# An antibody Fv against an Acetobacter LprI-domain protein

The surface covered by this antibody Fv was a helical stretch near the C-terminus of the target, a lysozyme inhibitor LprI N-terminal domain-containing protein from Acetobacter. Aromatic and aliphatic side chains lay along it, interspersed with polar and charged ones.

Target sequence: MSAILEDRPASFPGLATSHNHPAAISSRIGLLRAQNEILLQHAEALERYREACAASENPEGASAWHRLANLARNEAHWFSFRADVLEDSAKHILEPKKCA

Starting Fv: VH: EVQLQESGPSLVKPSQTLSLTCSVTGDSITSGYWSWIRKFPGNKLEYMGYIFSDGFTAYHPSLKSRISITRDTSKNQYYLQLNSVTTEDTATYYCASKLLYVWGAGTTVTVSS VL: DIVLTQSPATLSVTPGDSVSLSCRASQSVNKFVHWYQQKSHESPRLLIKYASYLVSGIPSRFSGSGSGTDFTLSINSVETEDFGMYFCQQLNDFPLTFGGGTKLEIK

A model of the two together, with the target as the first chain:
Amino acid sequence: MSAILEDRPASFPGLATSHNHPAAISSRIGLLRAQNEILLQHAEALERYREACAASENPEGASAWHRLANLARNEAHWFSFRADVLEDSAKHILEPKKCA
Amino acid sequence: EVQLQESGPSLVKPSQTLSLTCSVTGDSITSGYWSWIRKFPGNKLEYMGYIFSDGFTAYHPSLKSRISITRDTSKNQYYLQLNSVTTEDTATYYCASKLLYVWGAGTTVTVSS
Amino acid sequence: DIVLTQSPATLSVTPGDSVSLSCRASQSVNKFVHWYQQKSHESPRLLIKYASYLVSGIPSRFSGSGSGTDFTLSINSVETEDFGMYFCQQLNDFPLTFGGGTKLEIK
């Protein structure tokens, strides 16, 4: 249940790369986006098992699969949020300063 | 220019549900993150949660059992519902856009008998 | 949750003084810190993005620095309109968290 409290990016190599080099930032964003997509696909697969349990009138099983799908979605949205923050911050680092 | 405005009651009785509306102009709420934040007496700020472009919501753990954030994309509005309020929920409530760049003016809600 | 500790809690200065406000994070937040100003009866106003990027329209007397756990907001030659509350906020981890604030007041 506490999987969302673990910093999965800390074990993710792209987040330990050097400084503000544009290629390194772009690679980190790409890895975060890929992890988001994988987790959303995983959540969809889990929802298919939930639907099967609901169709067979197994509410306890349906609840369990739904809970797992929600954990995957929550984790996916953490990666998406971090990617959006990193991308937005990179725009400000890489854009020319206005006047002085 | 993104602009946000909160609306709702200024007084709510304990145990009732607090319901607020954020009206957004200048951008679509189907893009990005749309947040609720509150400021308690004494100037402490708490990030309450957001609704994301795909409809996903994330809530502060301390509020998870009582909070609901919803939206009506046809009105470009999103909503805060906070159930079972107590006097500790007295605060100024703000809606804010994407990564907290733009905030609404805020609406003060007092929870009192 | 990442705790942001701002110091001092209150800073009393005369207009024309230069000041620095501190924000310390309980763990690294990289450069993902925003600074806000909030005057009485107003909503928060974003001053600095991502530790050091000055928001368009904010006077150049404001600047920010820091990375990791230690962040500073500097105001060069405080003006009378600068008095009010200043908050730091981290965007590294959910939930997003704010510092307790520093009140900048006239001496």

Nothing here was measured: the structures were computed, and every binding outcome was inferred from them. Binder residues carry HC (heavy chain) or LC (light chain), and residues without a prefix are the target's. Numbering is sequential along each chain and follows no antibody scheme.

In the starting model, HC Phe52 and HC Phe56 lay against His77, and LC Phe94 against Trp78. HC Tyr33, HC Leu99 and LC Leu96 surrounded Phe81, while HC Tyr101 and LC Tyr50 hydrogen-bonded to Asp88. Each round was built on, and compared with, the best design so far, called the baseline.

1. The first round combined HC Y33W, HC D54G, HC L99V and LC F32A. HC Tyr33 had hydrogen-bonded to Asp84 and the Phe81 backbone, HC Asp54 grazed His77, HC Leu99 touched Phe81 and Asp88, and LC Phe32 covered Val85, Leu86 and Ser89. The binder was predicted to underperform the baseline by a wide margin. It could not be placed reliably, so no single change could be blamed.

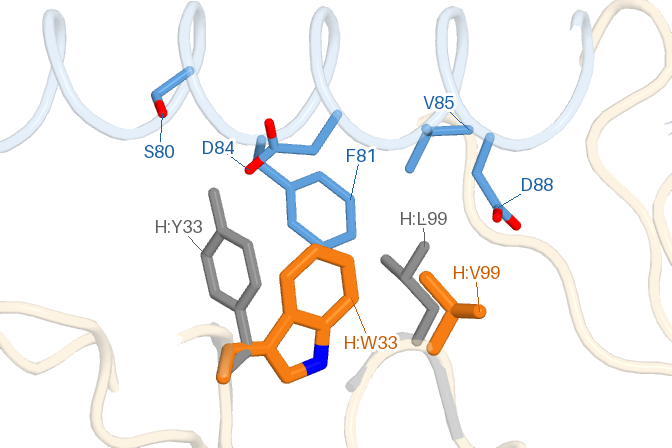
HC Y33W and HC L99V overlaid on the earlier pose near target Phe81, Asp84 and Asp88, with old side chains gray, new ones orange and target residues blue. Dashes in these pictures mark polar contacts in a single prediction; some don't hold up in repeat predictions, and the text doesn't count them.

2. HC Y33R, HC L99H, LC F32S and LC Y50L replaced the HC residues flanking Phe81, the LC ring over Val85 and the LC tyrosine bonded to Asp88. The predicted effect on binding was severely detrimental. No dependable pose emerged, though giving up so much aromatic packing at once may have been costly.

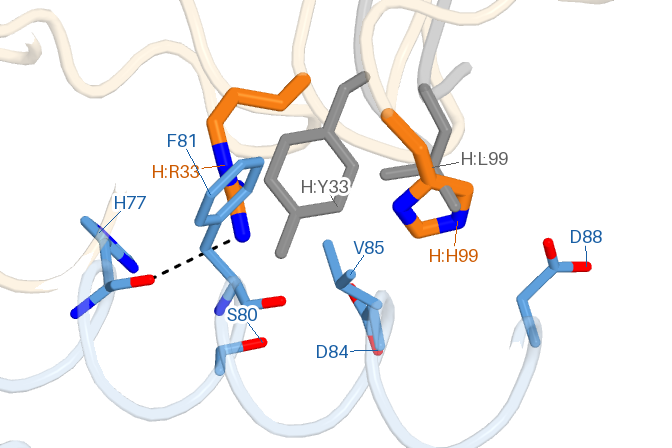
HC Y33R and HC L99H beside target Phe81, Asp84 and Asp88.

3. Next came HC Y33F, HC D54E, LC Y53F and LC L91I. HC Tyr33 had bonded to Phe81 and Asp84, HC Asp54 skimmed His77, LC Tyr53 rested on His92, and LC Leu91 brushed Phe81 and Val85. Together the changes greatly weakened the modelled interaction. Each was conservative, and without a trustworthy pose the contacts could not explain the loss.

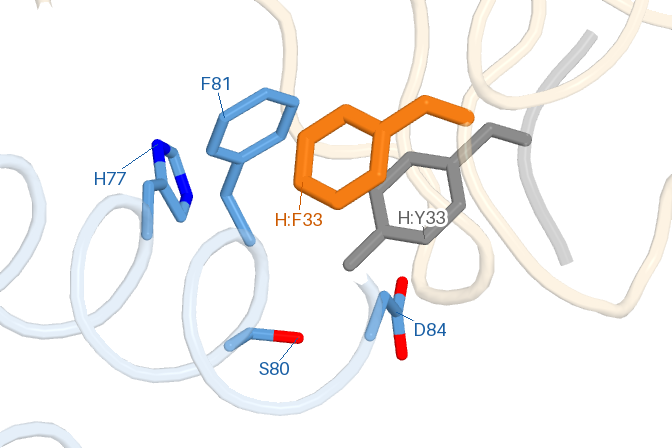
HC Y33F beside target His77, Phe81 and Asp84.

4. LC Y50R and LC Y53F altered CDR-L2, where the first tyrosine had contacted Asp88 and Ser89 and the second His92. For this pair, predicted binding was lower. Arginine might seem a natural partner for Asp88, but the pose was too uncertain to show any salt bridge.

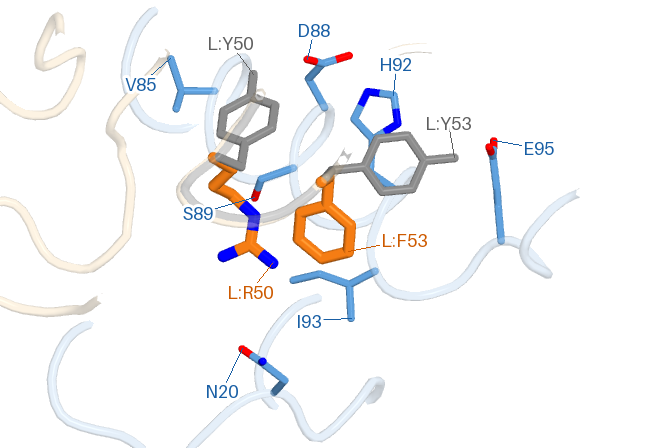
LC Y50R and LC Y53F overlaid on the earlier pose near target Asp88, Ser89 and His92.

5. LC Y53E and LC F94R replaced the rings lying on His92 and Trp78, respectively. The variant showed better predicted binding and became the baseline. In a shifted pose, LC Arg94 still lay along Trp78 and added a hydrogen bond to Asn74 and a salt bridge to Glu75, while LC Glu53 only grazed Ser89. LC Lys49 paired with Asp88, HC Tyr33 traded Asp84 for the His77 backbone, and LC Asp93 lost its salt bridge to Arg82. Arginine's long stem and charged tip plausibly suited a tryptophan beside a glutamate, although neither change was tested alone.

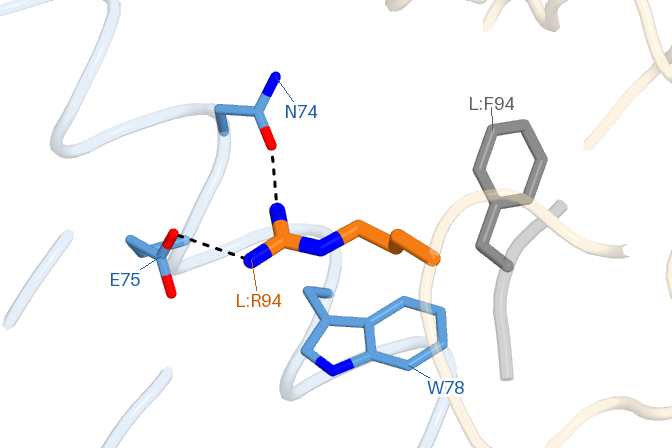
LC F94R beside target Asn74, Glu75 and Trp78.

6. This round brought HC Y33R, HC A58S, HC Y101F and LC F32Y. HC Tyr33 had bonded to the His77 and Phe81 backbones, HC Ala58 just reached Asn74, HC Tyr101 bonded to Asp88, and LC Phe32 sat on Val85. With these in the binder, predicted affinity rose, and all four were carried forward. HC Ser58 gained a hydrogen bond to Asn74, one possible source of the improvement. HC Arg33 and HC Phe101 stayed against Phe81 and Asp88 without the old hydrogen bonds, and LC Tyr32 kept Val85 as LC Tyr50 slipped off it. HC Y33R had also been part of the round 2 loss, so its context probably mattered.

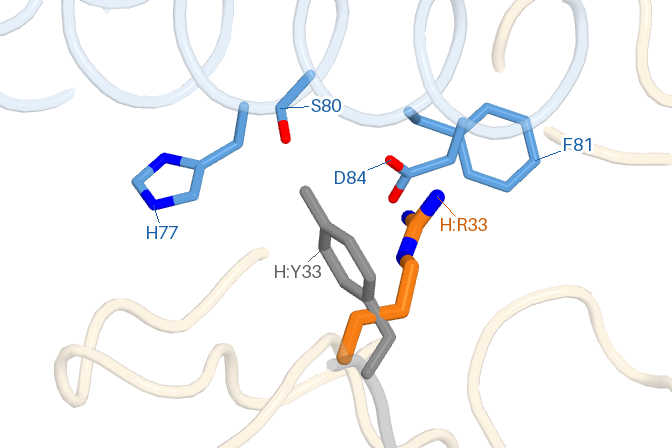
HC Y33R beside target His77, Phe81 and Asp84.

7. HC L99F and LC D93S changed a leucine touching Phe81, Asp84 and Asp88 and an aspartate at the edge of Trp78. The binder was predicted to perform like the baseline, which was kept. HC Phe99 exchanged Asp88 for Val85, while HC Phe56 left Asn70 and HC Ser58 lost its bond to Asn74. The larger ring apparently fitted without net benefit.

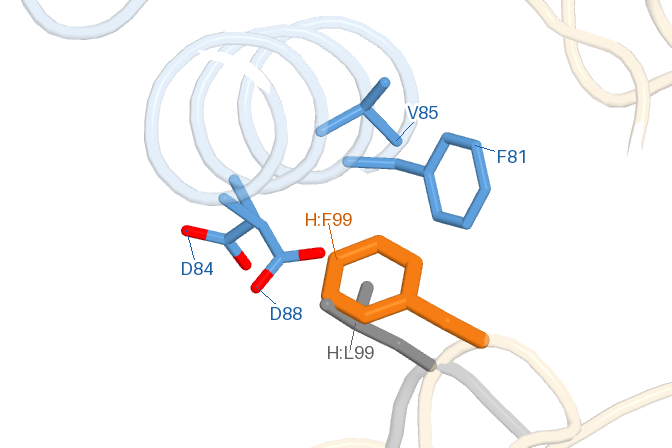
HC L99F beside target Phe81, Asp84, Val85 and Asp88.

8. HC D54E and HC F56Y came with LC Y32G and LC Y50W. HC Asp54 had hydrogen-bonded to His77, HC Phe56 spanned Asn70, Arg73, Asn74 and His77, LC Tyr32 covered Val85, and LC Tyr50 met Asp88 and Ser89. The computed effect on binding was strongly detrimental. The pose moved, HC Glu54 found no stable partner, HC Tyr56 kept only Arg73 and His77, and HC Ser58 released Asn74. LC Gly32 merely skimmed Leu15. LC Trp50 still bonded to Asp88 and added Leu15 and Val85, which seemingly could not offset the losses.

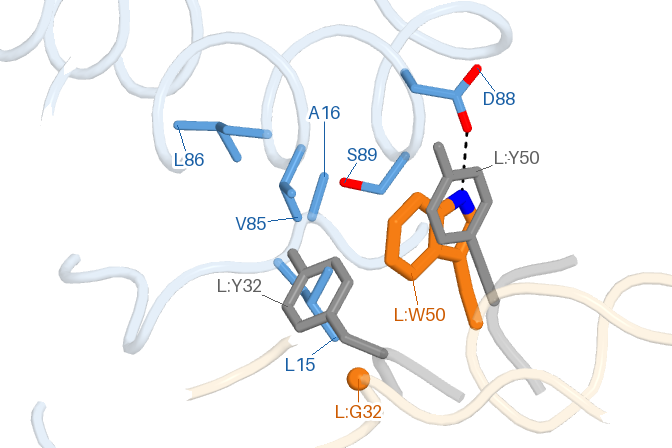
LC Y50W and LC Y32G beside target Leu15, Val85, Asp88 and Ser89.

9. HC D54N, HC F56W, HC L99F and LC R94Y replaced two neighbors of His77, the leucine on Phe81 and the arginine paired with Glu75. This set sharply weakened the predicted interaction and left no credible pose. Since HC L99F had been tolerated in round 7, suspicion fell on the other changes.

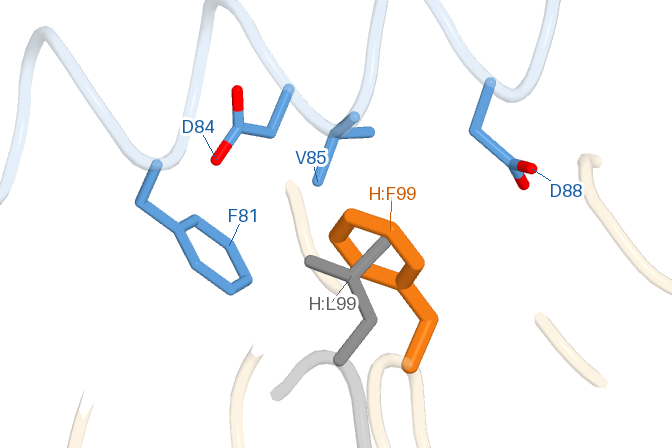
HC L99F among target Phe81, Asp84, Val85 and Asp88.

10. HC F56H and LC Y50N changed opposite ends of the interface, the ring spanning Asn70 to His77 and the tyrosine bonded to Asp88. For this pair, modelled binding was much lower. HC His56 kept most of the packing and hydrogen-bonded to Asn74, but HC Ser58 lost its own bond there. LC Asn50 touched only Ser89, and LC Glu53 now sat close to Asp88. Exchanging a hydrogen bond at that aspartate for a like charge was a likely cost.

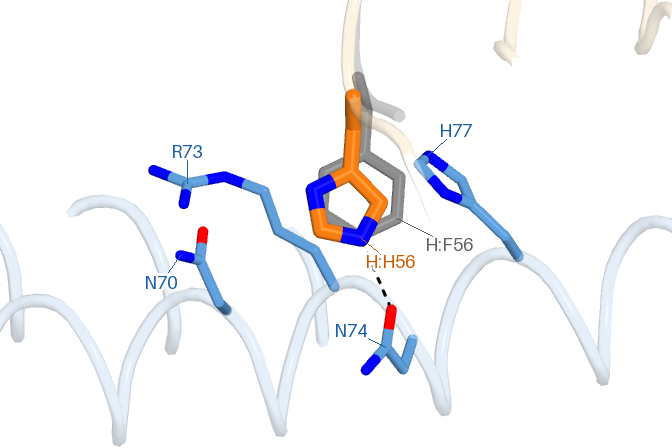
HC F56H beside target Asn70, Arg73, Asn74 and His77.

11. HC F56H returned with LC R94F, replacing the ring over Asn70 to His77 and the arginine engaging Asn74, Glu75 and Trp78. The variant showed far poorer predicted binding. Its placement was uncertain, but the restored LC phenylalanine could offer neither the salt bridge nor the hydrogen bond, which may have contributed.

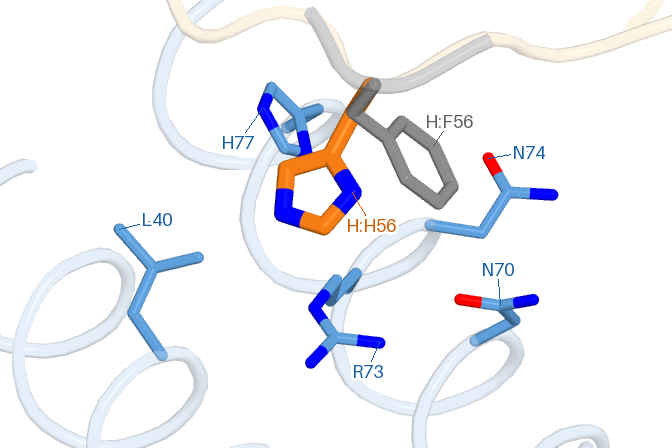
HC F56H overlaid on the earlier pose near target Asn70, Arg73, Asn74 and His77.

12. HC F56L and LC R94Q changed the same two residues, whose contacts converged on Asn74. With them in the binder, predicted affinity fell. HC Leu56 retained Asn70, Arg73 and His77, and LC Gln94 retained Trp78, while HC Asp54 settled against His77. However, both new residues and HC Ser58 let go of Asn74, and the Glu75 salt bridge vanished. Packing alone appeared insufficient at this end of the helix.

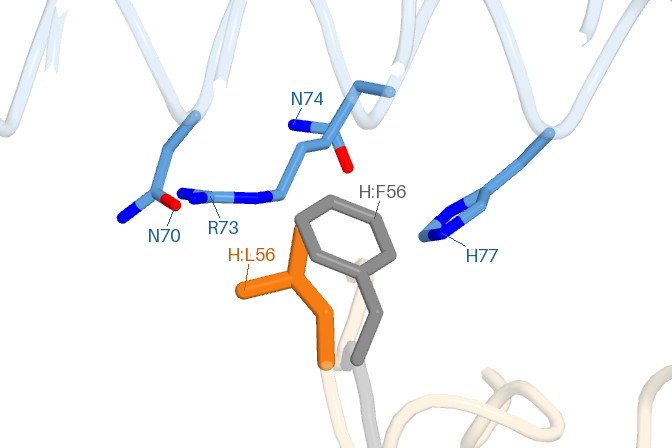
HC F56L beside target Asn70, Arg73, Asn74 and His77.

13. HC D54E and HC F56N altered partners of His77, while HC L99P and LC L91K replaced leucines lying on Phe81. The binder was predicted to fall far short of the baseline, and no convincing pose was found. Proline may have distorted CDR-H3, and lysine would have brought a charge up against nonpolar Phe81 and Val85.

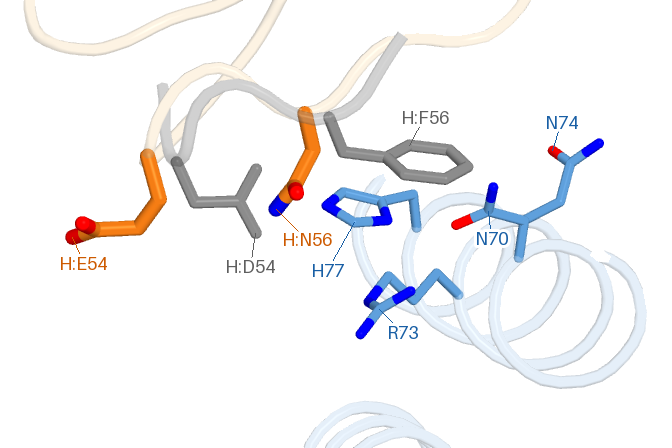
HC F56N and HC D54E overlaid on the earlier pose near target Arg73, Asn74 and His77.

14. LC Y50V and LC R94Y replaced the hydrogen-bond donor to Asp88 and the salt-bridge partner of Glu75. Their predicted effect on binding was heavily detrimental. The pose was unresolved, but the light chain had plausibly lost a polar anchor at each end of the site.

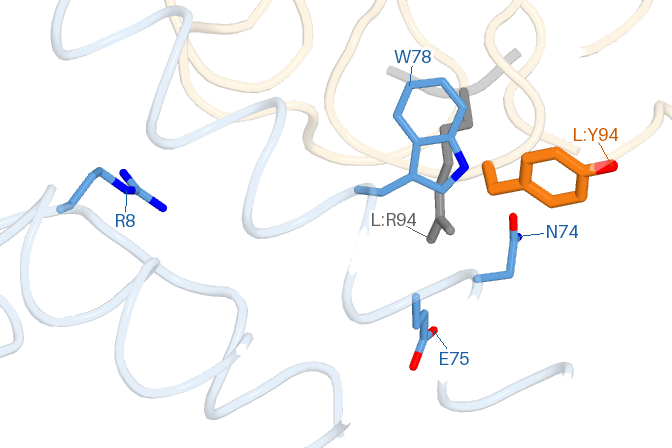
LC R94Y beside target Asn74, Glu75 and Trp78.

15. HC F56S and LC Y50Q put polar side chains in place of the rings over Asn70 to His77 and over Asp88 and Ser89. They greatly weakened the computed interaction. With no reliable model of the complex, lost aromatic packing was only a reasonable guess at the cause.

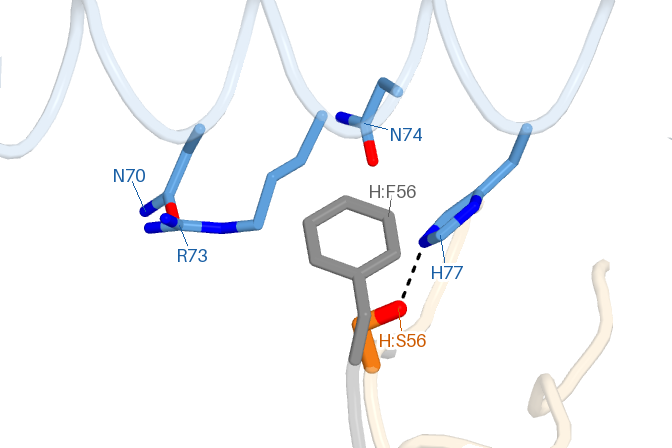
HC F56S beside target Asn70, Arg73, Asn74 and His77.

16. HC L99F and LC D93N revisited the leucine on Phe81, Asp84 and Asp88 and the aspartate brushing Trp78. For this pair, predicted binding was steady, and the baseline stayed. HC Phe99 again swapped Asp88 for Val85, and LC Asn93 reached Ala3. The Asn70 and Asn74 losses of round 7 recurred, and LC Leu96 left Trp78, so gains and losses perhaps cancelled.

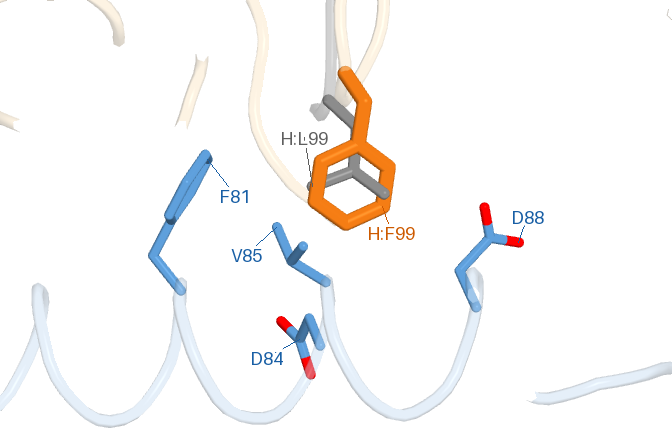
HC L99F with target Phe81, Asp84, Val85 and Asp88.

17. HC R33L, LC Y32N, LC K49G and LC N92M replaced residues that had, respectively, leaned on Phe81, covered Val85, formed a salt bridge with Asp88 and grazed Trp78. The variant showed much poorer predicted binding. It had no dependable pose, although removing both the ring on Val85 and the framework charge at Asp88 could have been responsible.

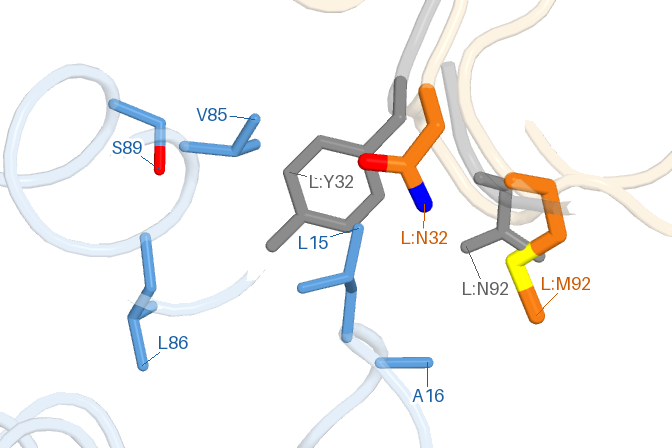
LC Y32N and LC N92M overlaid on the earlier pose near target Val85, Leu86 and Ser89.

The best design overall was that of round 6, carrying HC Y33R, HC A58S, HC Y101F, LC F32Y, LC Y53E and LC F94R. It was predicted to bind far better than the starting Fv, with moderate confidence in its modelled interface.

Final Fv: VH: EVQLQESGPSLVKPSQTLSLTCSVTGDSITSGRWSWIRKFPGNKLEYMGYIFSDGFTSYHPSLKSRISITRDTSKNQYYLQLNSVTTEDTATYYCASKLLFVWGAGTTVTVSS VL: DIVLTQSPATLSVTPGDSVSLSCRASQSVNKYVHWYQQKSHESPRLLIKYASELVSGIPSRFSGSGSGTDFTLSINSVETEDFGMYFCQQLNDRPLTFGGGTKLEIK

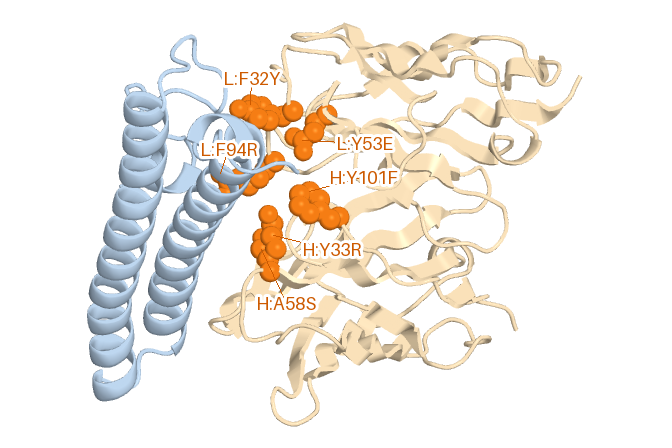
The whole final complex, with the target pale blue, the binder pale orange and side chains that differ from the start as orange spheres.

The predictions favored a binder that covered the nonpolar middle of the helix and made polar contacts at both ends. At the N-terminal end, that meant arginine at LC 94 for Asn74, Glu75 and Trp78, phenylalanine at HC 56 across Asn70 to His77, and a small hydroxyl side chain at HC 58 for Asn74. HC Phe52 and HC Asp54 supplied a ring and a hydrogen bond for His77.

In the middle, the favored design set leucines at HC 99, LC 91 and LC 96 around Phe81, together with HC Arg33, and an aromatic ring at LC 32 on Val85. At the C-terminal end, Asp88 took a hydrogen bond from LC Tyr50, a salt bridge from LC Lys49 and packing from HC Phe101, while LC Glu53 paired with Lys91.

Phenylalanine at HC 99 was tolerated alongside serine or asparagine at LC 93. The predictions argued against shrinking LC 32 or replacing HC Phe56, LC Tyr50 or LC Arg94, since every variant that did so fared worse. Those changes always came with others, so the case for each position rested on recurrence rather than an isolated test.